# Nanobody replacements against a bacterial HNH endonuclease

A tyrosine on a loop of a bacterial HNH endonuclease, our target, marks the site where the starting nanobody is modelled, with all three of its binding loops (CDRs) reaching that ring. Every structure and change in binding here comes from computation, not experiment.

Target sequence: MSNFDNQQVKRVSEFVQKYMRDNKIDKMSADECAEILASNGILSNTVGPKPGFNFRQMLRDGRDGIIDLVDGAYQVRPKAKWIIFNNPNKKTSP

Starting nanobody: QVQLVESGGGVVQTGDSLMLSCTVSGHSFSSYVMGWFRQTPRKQREFVAAILPGVDITIYGNSVKGRFTVSRDNAKNMVYLRMNSLKPEDTAVYFCAVGRKSLAILEDPESYGYWGQGTQVTVSS

Backbone model:
């Protein structure tokens, strides 16, 4: 069982995607996402042994299929750093 | 059901260019990662390229970076792989694939839920 649910994942995904769209950012690291989420009261960045741990746990739980994956989150290879890409649909409003 | 059909394979010479096409049937695939993989008879499938949904960000395997280009045409439900400066080492069966909604790892074949039958590319010396 995850410490997160899909409602939280949806809120996180929408905020990060809106943030990137509003600021014309193509991609963010997991640490950058964790910081903006905490600064805006969306997801705490003080859980676990270091900054970024909480958000990365959400990403890992999504990769493992326990919850939905955060929108735009990818690793190129196993164990590579997470990258969160701005993912607007070109044929619909961002 | 989603179906993928690759085309455009054939026999070419070292240094030639070739373009593969993948026709995807079913729902629109504009919101999915699309990938290209290749395989020789005694090796595991090797990641070639992926194109991400939305903004068409592209990722390439190290062995093809700078020579291959992946693109998509969402209106036609097609994905393309342009292969330039072909080498004998590029000889393989090439597969297109649709990423799962839960895809996290771009180079992992298990992250892809639908696969084409493949098209053979043979590069002569």
């Amino acid at each position: 069982m995850s410490n997160f649910d899909n409602q939280q994942v949806k809120r996180v995904s929408e905020f990060v995607q809106k943030y990137m769209r509003d600021n014309k950012i193509d991609k963010m690291s997991a640490d950058e996402c964790a910081e903006i989420l905490a600064s805006n009261g969306i997801l705490s960045n003080t859980v676990g042994p270091k900054p970024g741990f909480n958000f990365r746990q959400m990403l890992r739980d999504g990769r493992d299929g326990i919850i939905d994956l955060v929108d735009g989150a990818y690793q190129v290879r196993p164990k590579a750093k997470w990258i969160i890409f701005n993912n607007p649909n070109k044929k619909t409003s961002p | 059901q989603v179906q993928l059909v690759e085309s455009g394979g054939g026999v070419v010479q070292t240094g030639d260019s070739l373009m593969l096409s993948c026709t995807v049937s079913g729902h629109s695939f504009s919101s999915y990662v699309m990938g290209w993989f290749r395989q020789t008879p005694r090796k595991q499938r090797e990641f070639v390229a992926a194109i991400l949904p939305g903004v068409d960000i592209t990722i390439y395997g190290n062995s093809v970076k700078g020579r291959f280009t992946v693109s998509r045409d969402n209106a036609k439900n097609m994905v393309y792989l342009r292969m330039n400066s072909l080498k004998p080492e590029d000889t393989a069966v090439y597969f297109c694939a649709v990423g799962r909604k839960s895809l996290a790892i771009l180079e992992d074949p298990e992250s892809y839920g639908y696969w084409g039958q493949g098209t053979q590319v043979t590069v002569s010396s």

Numbering runs sequentially along each chain, not by an antibody scheme. All replacements are in the binder, and each mutant is built on and compared with the running best, initially the starting nanobody.

## 1. G54A

Gly54 in CDR2 only grazes the target's Asn87 and Pro88. What does adding a methyl group do?

Result: Predicted binding is essentially unchanged, so glycine stays. Ala54 rests on target Pro88, and binder Pro53 and Leu106 gain contacts, but binder Val33, Val55 and Ile57 lose some. The gains and losses may cancel.

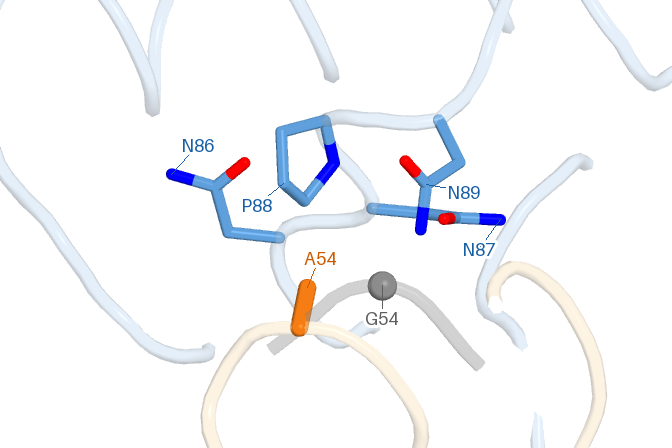
G54A beside target Asn87 and Pro88, with the old side chain gray, the new one orange and target residues blue. Here and below, any dashes link polar atoms that lie close in one sampled model; only those that persist from model to model count as bonds in the text.

## 2. V33G

Val33 in CDR1 lies against the target's Tyr74. How does glycine fare here?

Result: The mutant is far inferior by the score and is dropped. No reliable binding arrangement emerges. Glycine probably leaves a gap beside the ring and may loosen the binder's backbone.

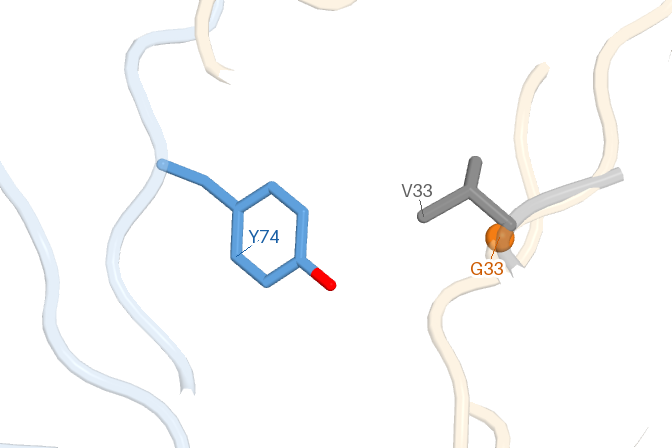
V33G beside target Tyr74.

## 3. E107F

Glu107 in CDR3 touches the target's Val76 and Arg77 and shares a backbone hydrogen bond with Val76. What if it becomes aromatic?

Result: Predicted affinity decreases, so glutamate stays. Phe107 keeps the same contacts, but the loss of negative charge beside the positive target Arg77 is a plausible cost.

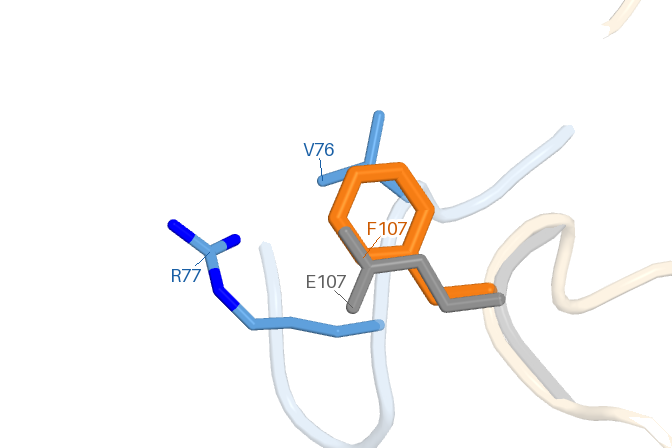
E107F beside target Val76 and Arg77.

## 4. V55F, D56A and L106F

In CDR2, Val55 touches target Pro88, while Asp56 has no lasting contact. Leu106 in CDR3 lies against target Tyr74 and Val76, its backbone hydrogen-bonded to Gln75. What follows from adding two rings and removing an acid?

Result: Predicted binding is much weaker, and the mutant is discarded. It cannot be placed confidently on the target. Either ring might crowd the interface, but the three effects cannot be separated.

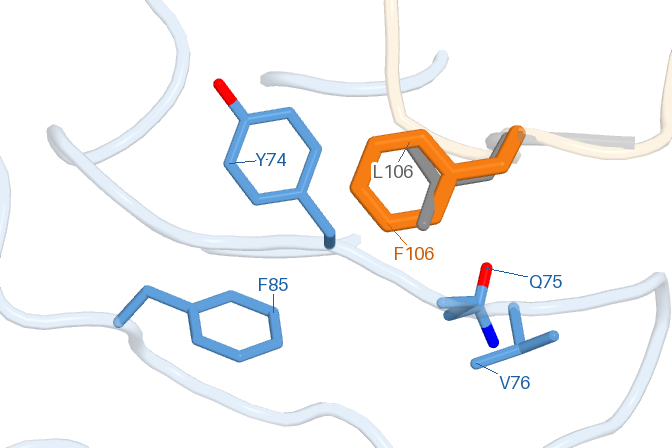
L106F among target Tyr74, Gln75, Val76 and Phe85.

## 5. V33I, D56N and L106A

Binder Val33 and Leu106 both meet target Tyr74, while binder Asp56 has no regular partner. What happens when the first grows, the second shrinks and the third loses its charge?

Result: The combination is computed to be strongly unfavorable and is dropped. Again, no dependable complex emerges. Losses with both a larger and a smaller residue at 106 suggest that leucine fits closely, though other replacements accompany it each time.

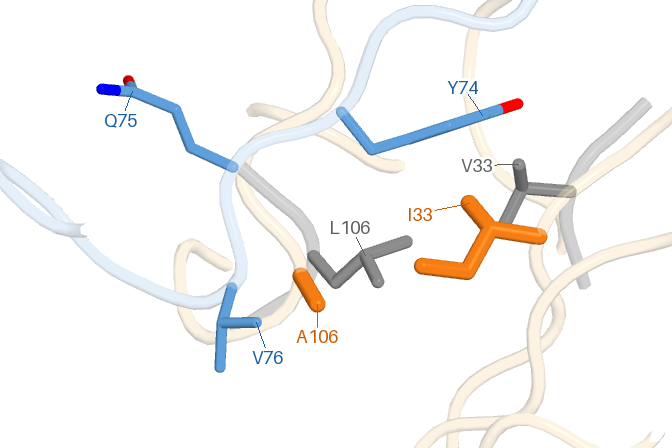
L106A and V33I near target Tyr74, Gln75 and Val76.

## 6. S102N

Ser102 in CDR3 just brushes the target's Leu69. How does a larger polar side chain compare?

Result: Predicted affinity increases, and this mutant becomes the running best. Asn102 also only brushes target Leu69, so the contacts do not explain the gain.

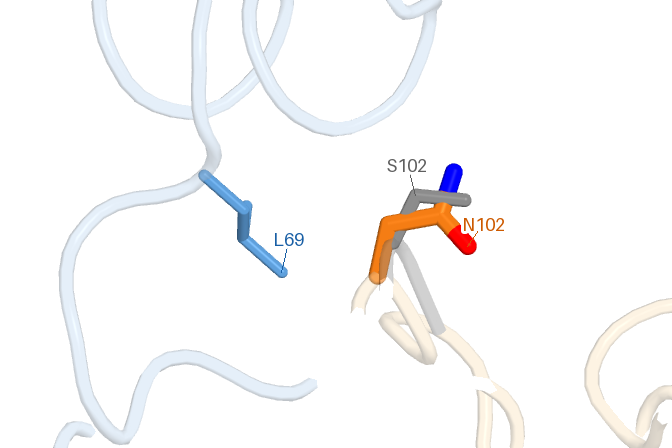
S102N beside target Leu69.

## 7. L52I, L103K and E110K

Leu52 in CDR2 sits against target Tyr74 and Phe85. In CDR3, Leu103 now only skims target Leu69 and Ala73, and Glu110 makes no lasting contact. What do an isoleucine and two lysines bring?

Result: The mutant is far superior by the score, and all three replacements are carried forward. Ile52 keeps both aromatic partners, Lys103 skims target Leu69 and Tyr74, and Lys110 has no steady partner. Binder Val55 gains target Phe85 and Asn86, while binder Asn102 hydrogen-bonds to the backbone of target Leu69. The loops may settle better, but no single replacement can be credited.

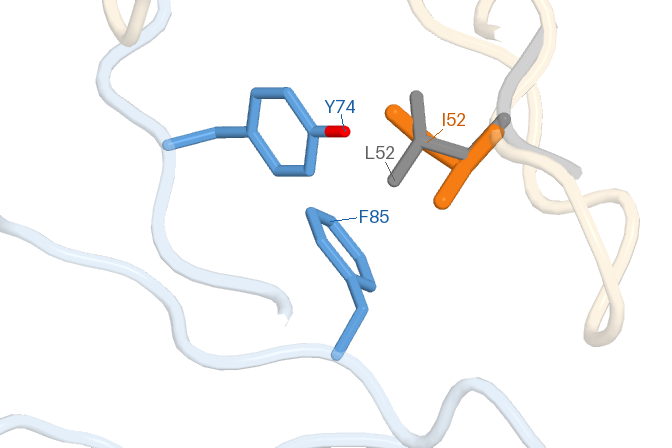
L52I beside target Tyr74 and Phe85.

## 8. V33P, N102S and A104G

Binder Val33 touches target Tyr74, and binder Asn102 bonds to target Leu69. Ala104 in CDR3 nestles among target Arg63, Leu69 and Trp82, with a backbone hydrogen bond to Gln75. What is the effect of a proline and two smaller residues?

Result: Predicted affinity decreases sharply, and the running best stands. Pro33 still meets target Tyr74, but Ser102 loses the hydrogen bond and Gly104 keeps only its backbone bond. Binder Val55 and Ile105 also shed contacts. Removing the alanine's methyl plausibly contributes, as does undoing S102N.

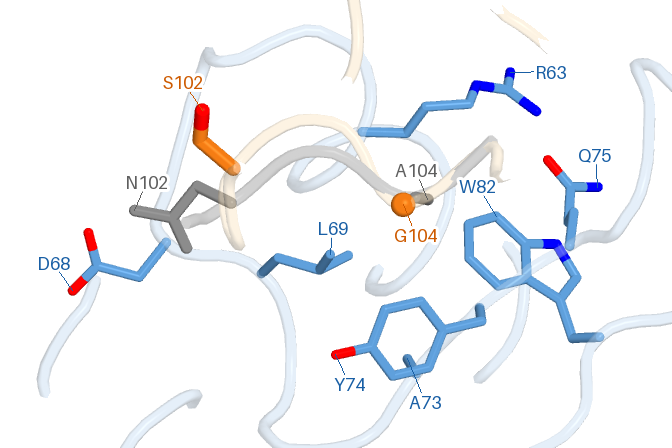
A104G and N102S near target Arg63, Leu69, Gln75 and Trp82.

## 9. Y32F

Tyr32 in CDR1 has no consistent contact with the target. Does its hydroxyl group matter?

Result: Predicted binding is stronger, so Phe32 joins the running best. The ring now lies against target Ser93 and Pro94, although binder Val55 loses target Phe85. A less polar ring probably settles more readily against the proline.

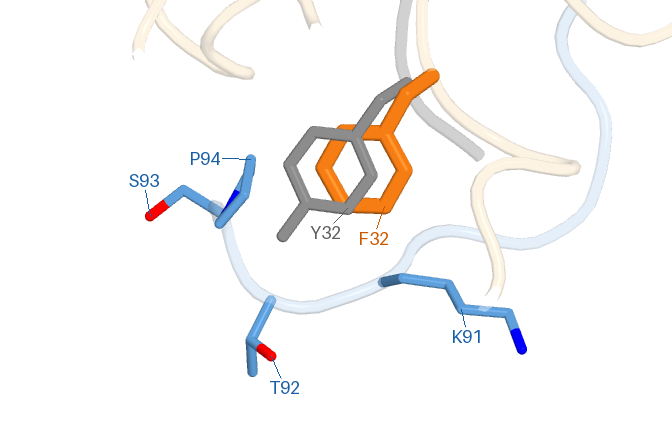
Y32F near target Lys91, Thr92, Ser93 and Pro94.

## 10. I105F

Ile105 in CDR3 fits among the target's Arg63, Gln75, Arg77 and Pro78. How does phenylalanine do in that space?

Result: The replacement is computed to be highly unfavorable and is not kept. Phe105 touches the same residues, and binder Asn102 now rests on target Leu69. However, binder Ala104 loses that leucine, and binder Leu106 loses its backbone bond to target Gln75. The bulky ring may push CDR3 out of position.

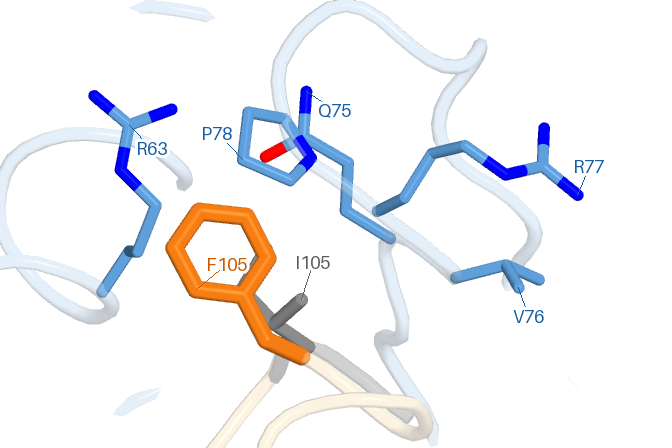
I105F among target Arg63, Gln75, Arg77 and Pro78.

## 11. S31T, K101R and A104G

Ser31 in CDR1 grazes target Pro88, Asn89 and Lys91, and Lys101 in CDR3 has no stable contact. Binder Ala104 meets target Arg63, Leu69 and Trp82. What do two conservative replacements and a glycine do?

Result: The mutant is markedly inferior by the score and is set aside. Thr31 grazes only target Asn89, Arg101 finds no partner, and Gly104 again retains just its backbone bond. Binder Ile57 gains target Asp26, but binder Ile105 and Leu106 lose contacts. The repeated loss of packing points toward A104G, without isolating it.

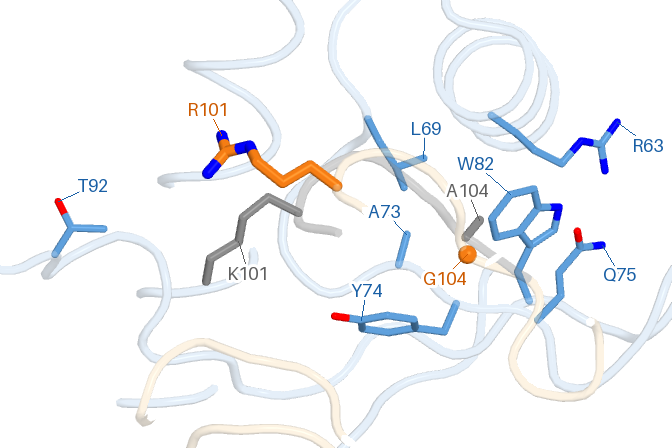
A104G and K101R with target Arg63, Leu69, Trp82 and Thr92.

## 12. N102D

In the current model, binder Asn102 only lightly touches target Gly62 and Leu69. What changes when its amide becomes an acid?

Result: Predicted affinity stays about level, and asparagine remains. Asp102 makes the same light contacts. Since the two have similar shapes and asparagine outranks serine, size may matter more here than charge.

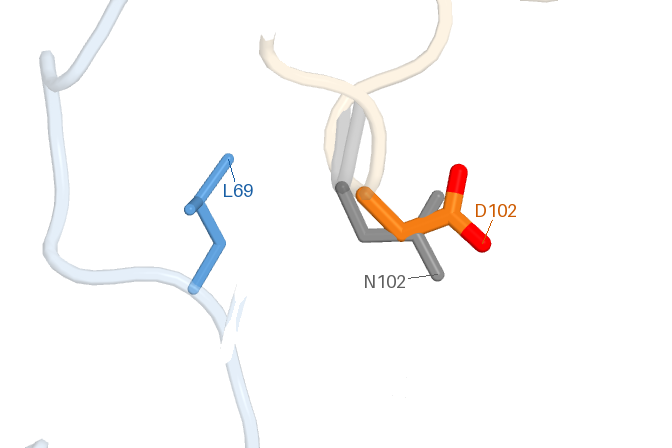
N102D beside target Leu69.

## 13. P53K, G54R and I59A

In CDR2, Pro53 rests on target Pro88, Gly54 brushes it, and Ile59 meets target Val76. How does the loop respond to two long, positive side chains and an alanine?

Result: Predicted binding is far weaker, so none is kept. The binder shifts on the target. Lys53 has no steady contact, Arg54 takes over target Pro88, Ala59 still touches target Val76, and binder Phe32 gains target Asn87. Losing the proline's rigidity or the isoleucine's bulk could be responsible.

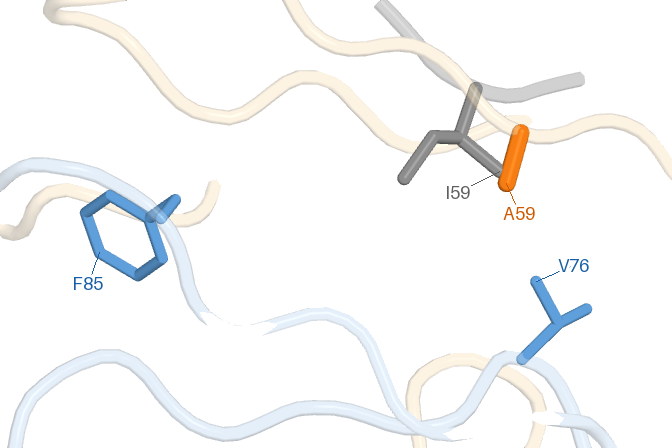
I59A near target Val76 and Phe85.

## 14. S31G, F32I and I105V

Binder Ser31 skims the target loop around Asn89, and binder Phe32 lies on target Ser93 and Pro94. Binder Ile105 meets target Arg63, Gln75, Arg77 and Pro78. What if all three become smaller?

Result: Predicted affinity decreases greatly, and the mutant is dropped. Gly31 and Ile32 make no lasting contact, Val105 loses target Gln75, and binder Val55 loses target Asn86. The shorter side chains probably lack reach, though their separate shares are unknown.

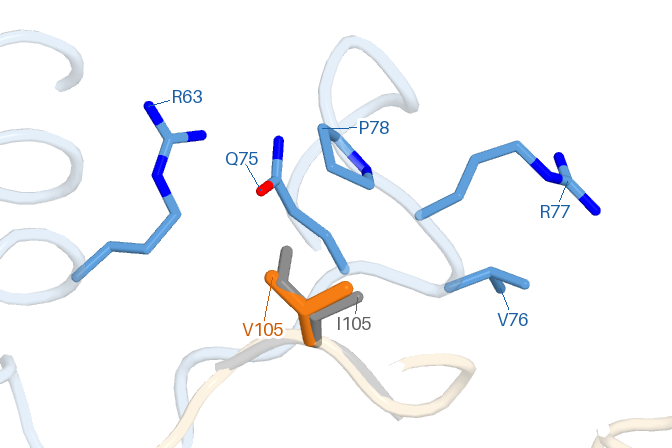
I105V among target Arg63, Gln75, Arg77 and Pro78.

## 15. K103I

Lys103 in CDR3 makes only glancing contact with target Leu69 and Tyr74. What does a branched, hydrophobic residue do here?

Result: It is computed to be very unfavorable, so lysine stays. Ile103 skims the same residues plus target Ala73. Binder Ile52 gains target Tyr74, binder Val55 trades target Asp26 and Asn86 for Pro88, and binder Ala104 loses target Leu69. A flexible, charged side chain may suit this lightly contacting position better, perhaps by letting its neighbors seat properly.

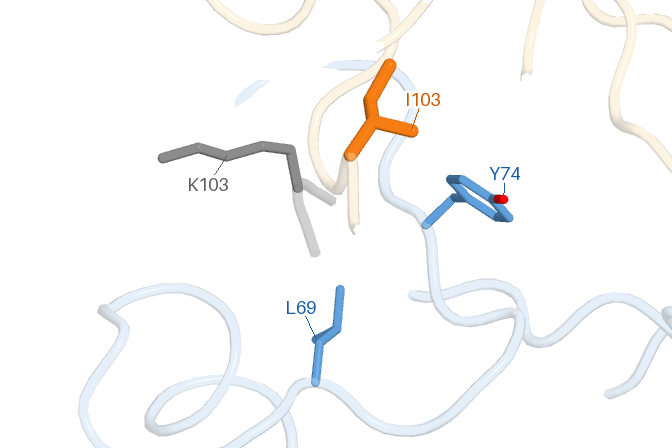
K103I beside target Leu69 and Tyr74.

## 16. G54M, E107Q and Y114I

Binder Gly54 brushes target Pro88, and Tyr114 in CDR3 rests on target Pro94. Binder Glu107 now forms a salt bridge with target Arg77, alongside its contacts with target Val76. How do these three uncharged replacements fare?

Result: The mutant is inferior by the score and is not adopted. Met54 lies against target Asn87 and Pro88, and Ile114 still meets target Pro94. Gln107 keeps target Val76 but loses Arg77 altogether. The missing salt bridge is a likely contributor, consistent with E107F.

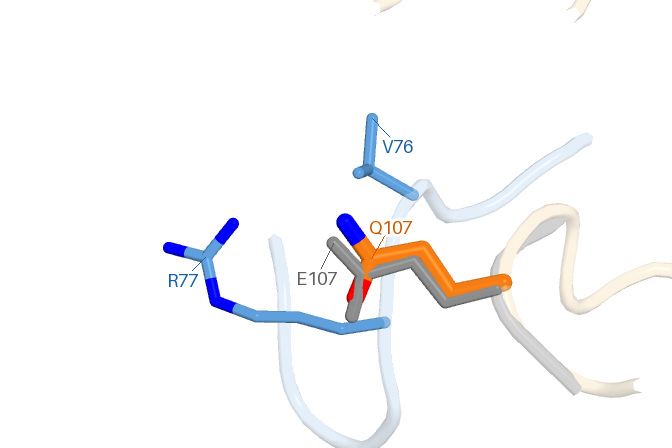
E107Q beside target Val76 and Arg77.

## The final design

The overall best is the design from mutant 9, carrying Y32F, L52I, S102N, L103K and E110K. Its interface is modelled with confidence, and its predicted binding is far stronger than that of the start.

Final nanobody: QVQLVESGGGVVQTGDSLMLSCTVSGHSFSSFVMGWFRQTPRKQREFVAAIIPGVDITIYGNSVKGRFTVSRDNAKNMVYLRMNSLKPEDTAVYFCAVGRKNKAILEDPKSYGYWGQGTQVTVSS

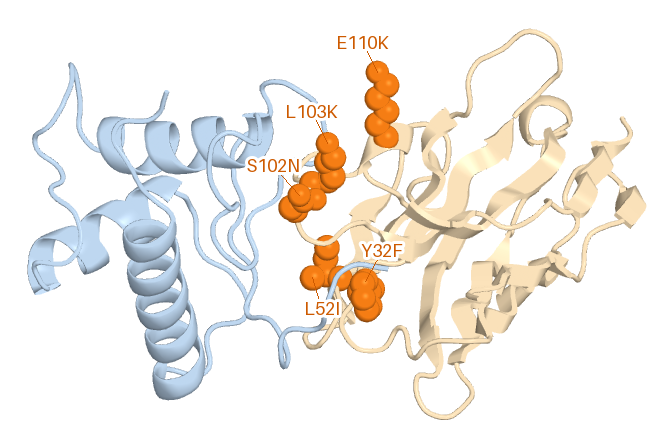
The whole final complex, with the target pale blue, the binder pale orange and side chains that differ from the start as orange spheres.

## What this target wants

The predictions favor a close-fitting CDR3 with backbone hydrogen bonds to target Gln75 and Val76. They favor binder Ala104 against target Arg63, Leu69 and Trp82, binder Ile105 reaching target Arg77 and Pro78, and binder Leu106 against target Tyr74 and Val76. An acid at binder position 107 complements target Arg77.

Around this core, the favored binder has Val33 on target Tyr74, Phe32 on target Pro94, and hydrophobic CDR2 side chains on target Val76, Phe85 and Pro88. At the edge, the models prefer lysine to isoleucine at binder position 103 and accept asparagine or aspartate at 102.

The clearest replacements to avoid, by these predictions, are glycine at binder position 33, phenylalanine at 105 or 107, and isoleucine at 103. Shrinking 104 or 105 and resizing 106 also look risky, though that evidence comes only from combined replacements.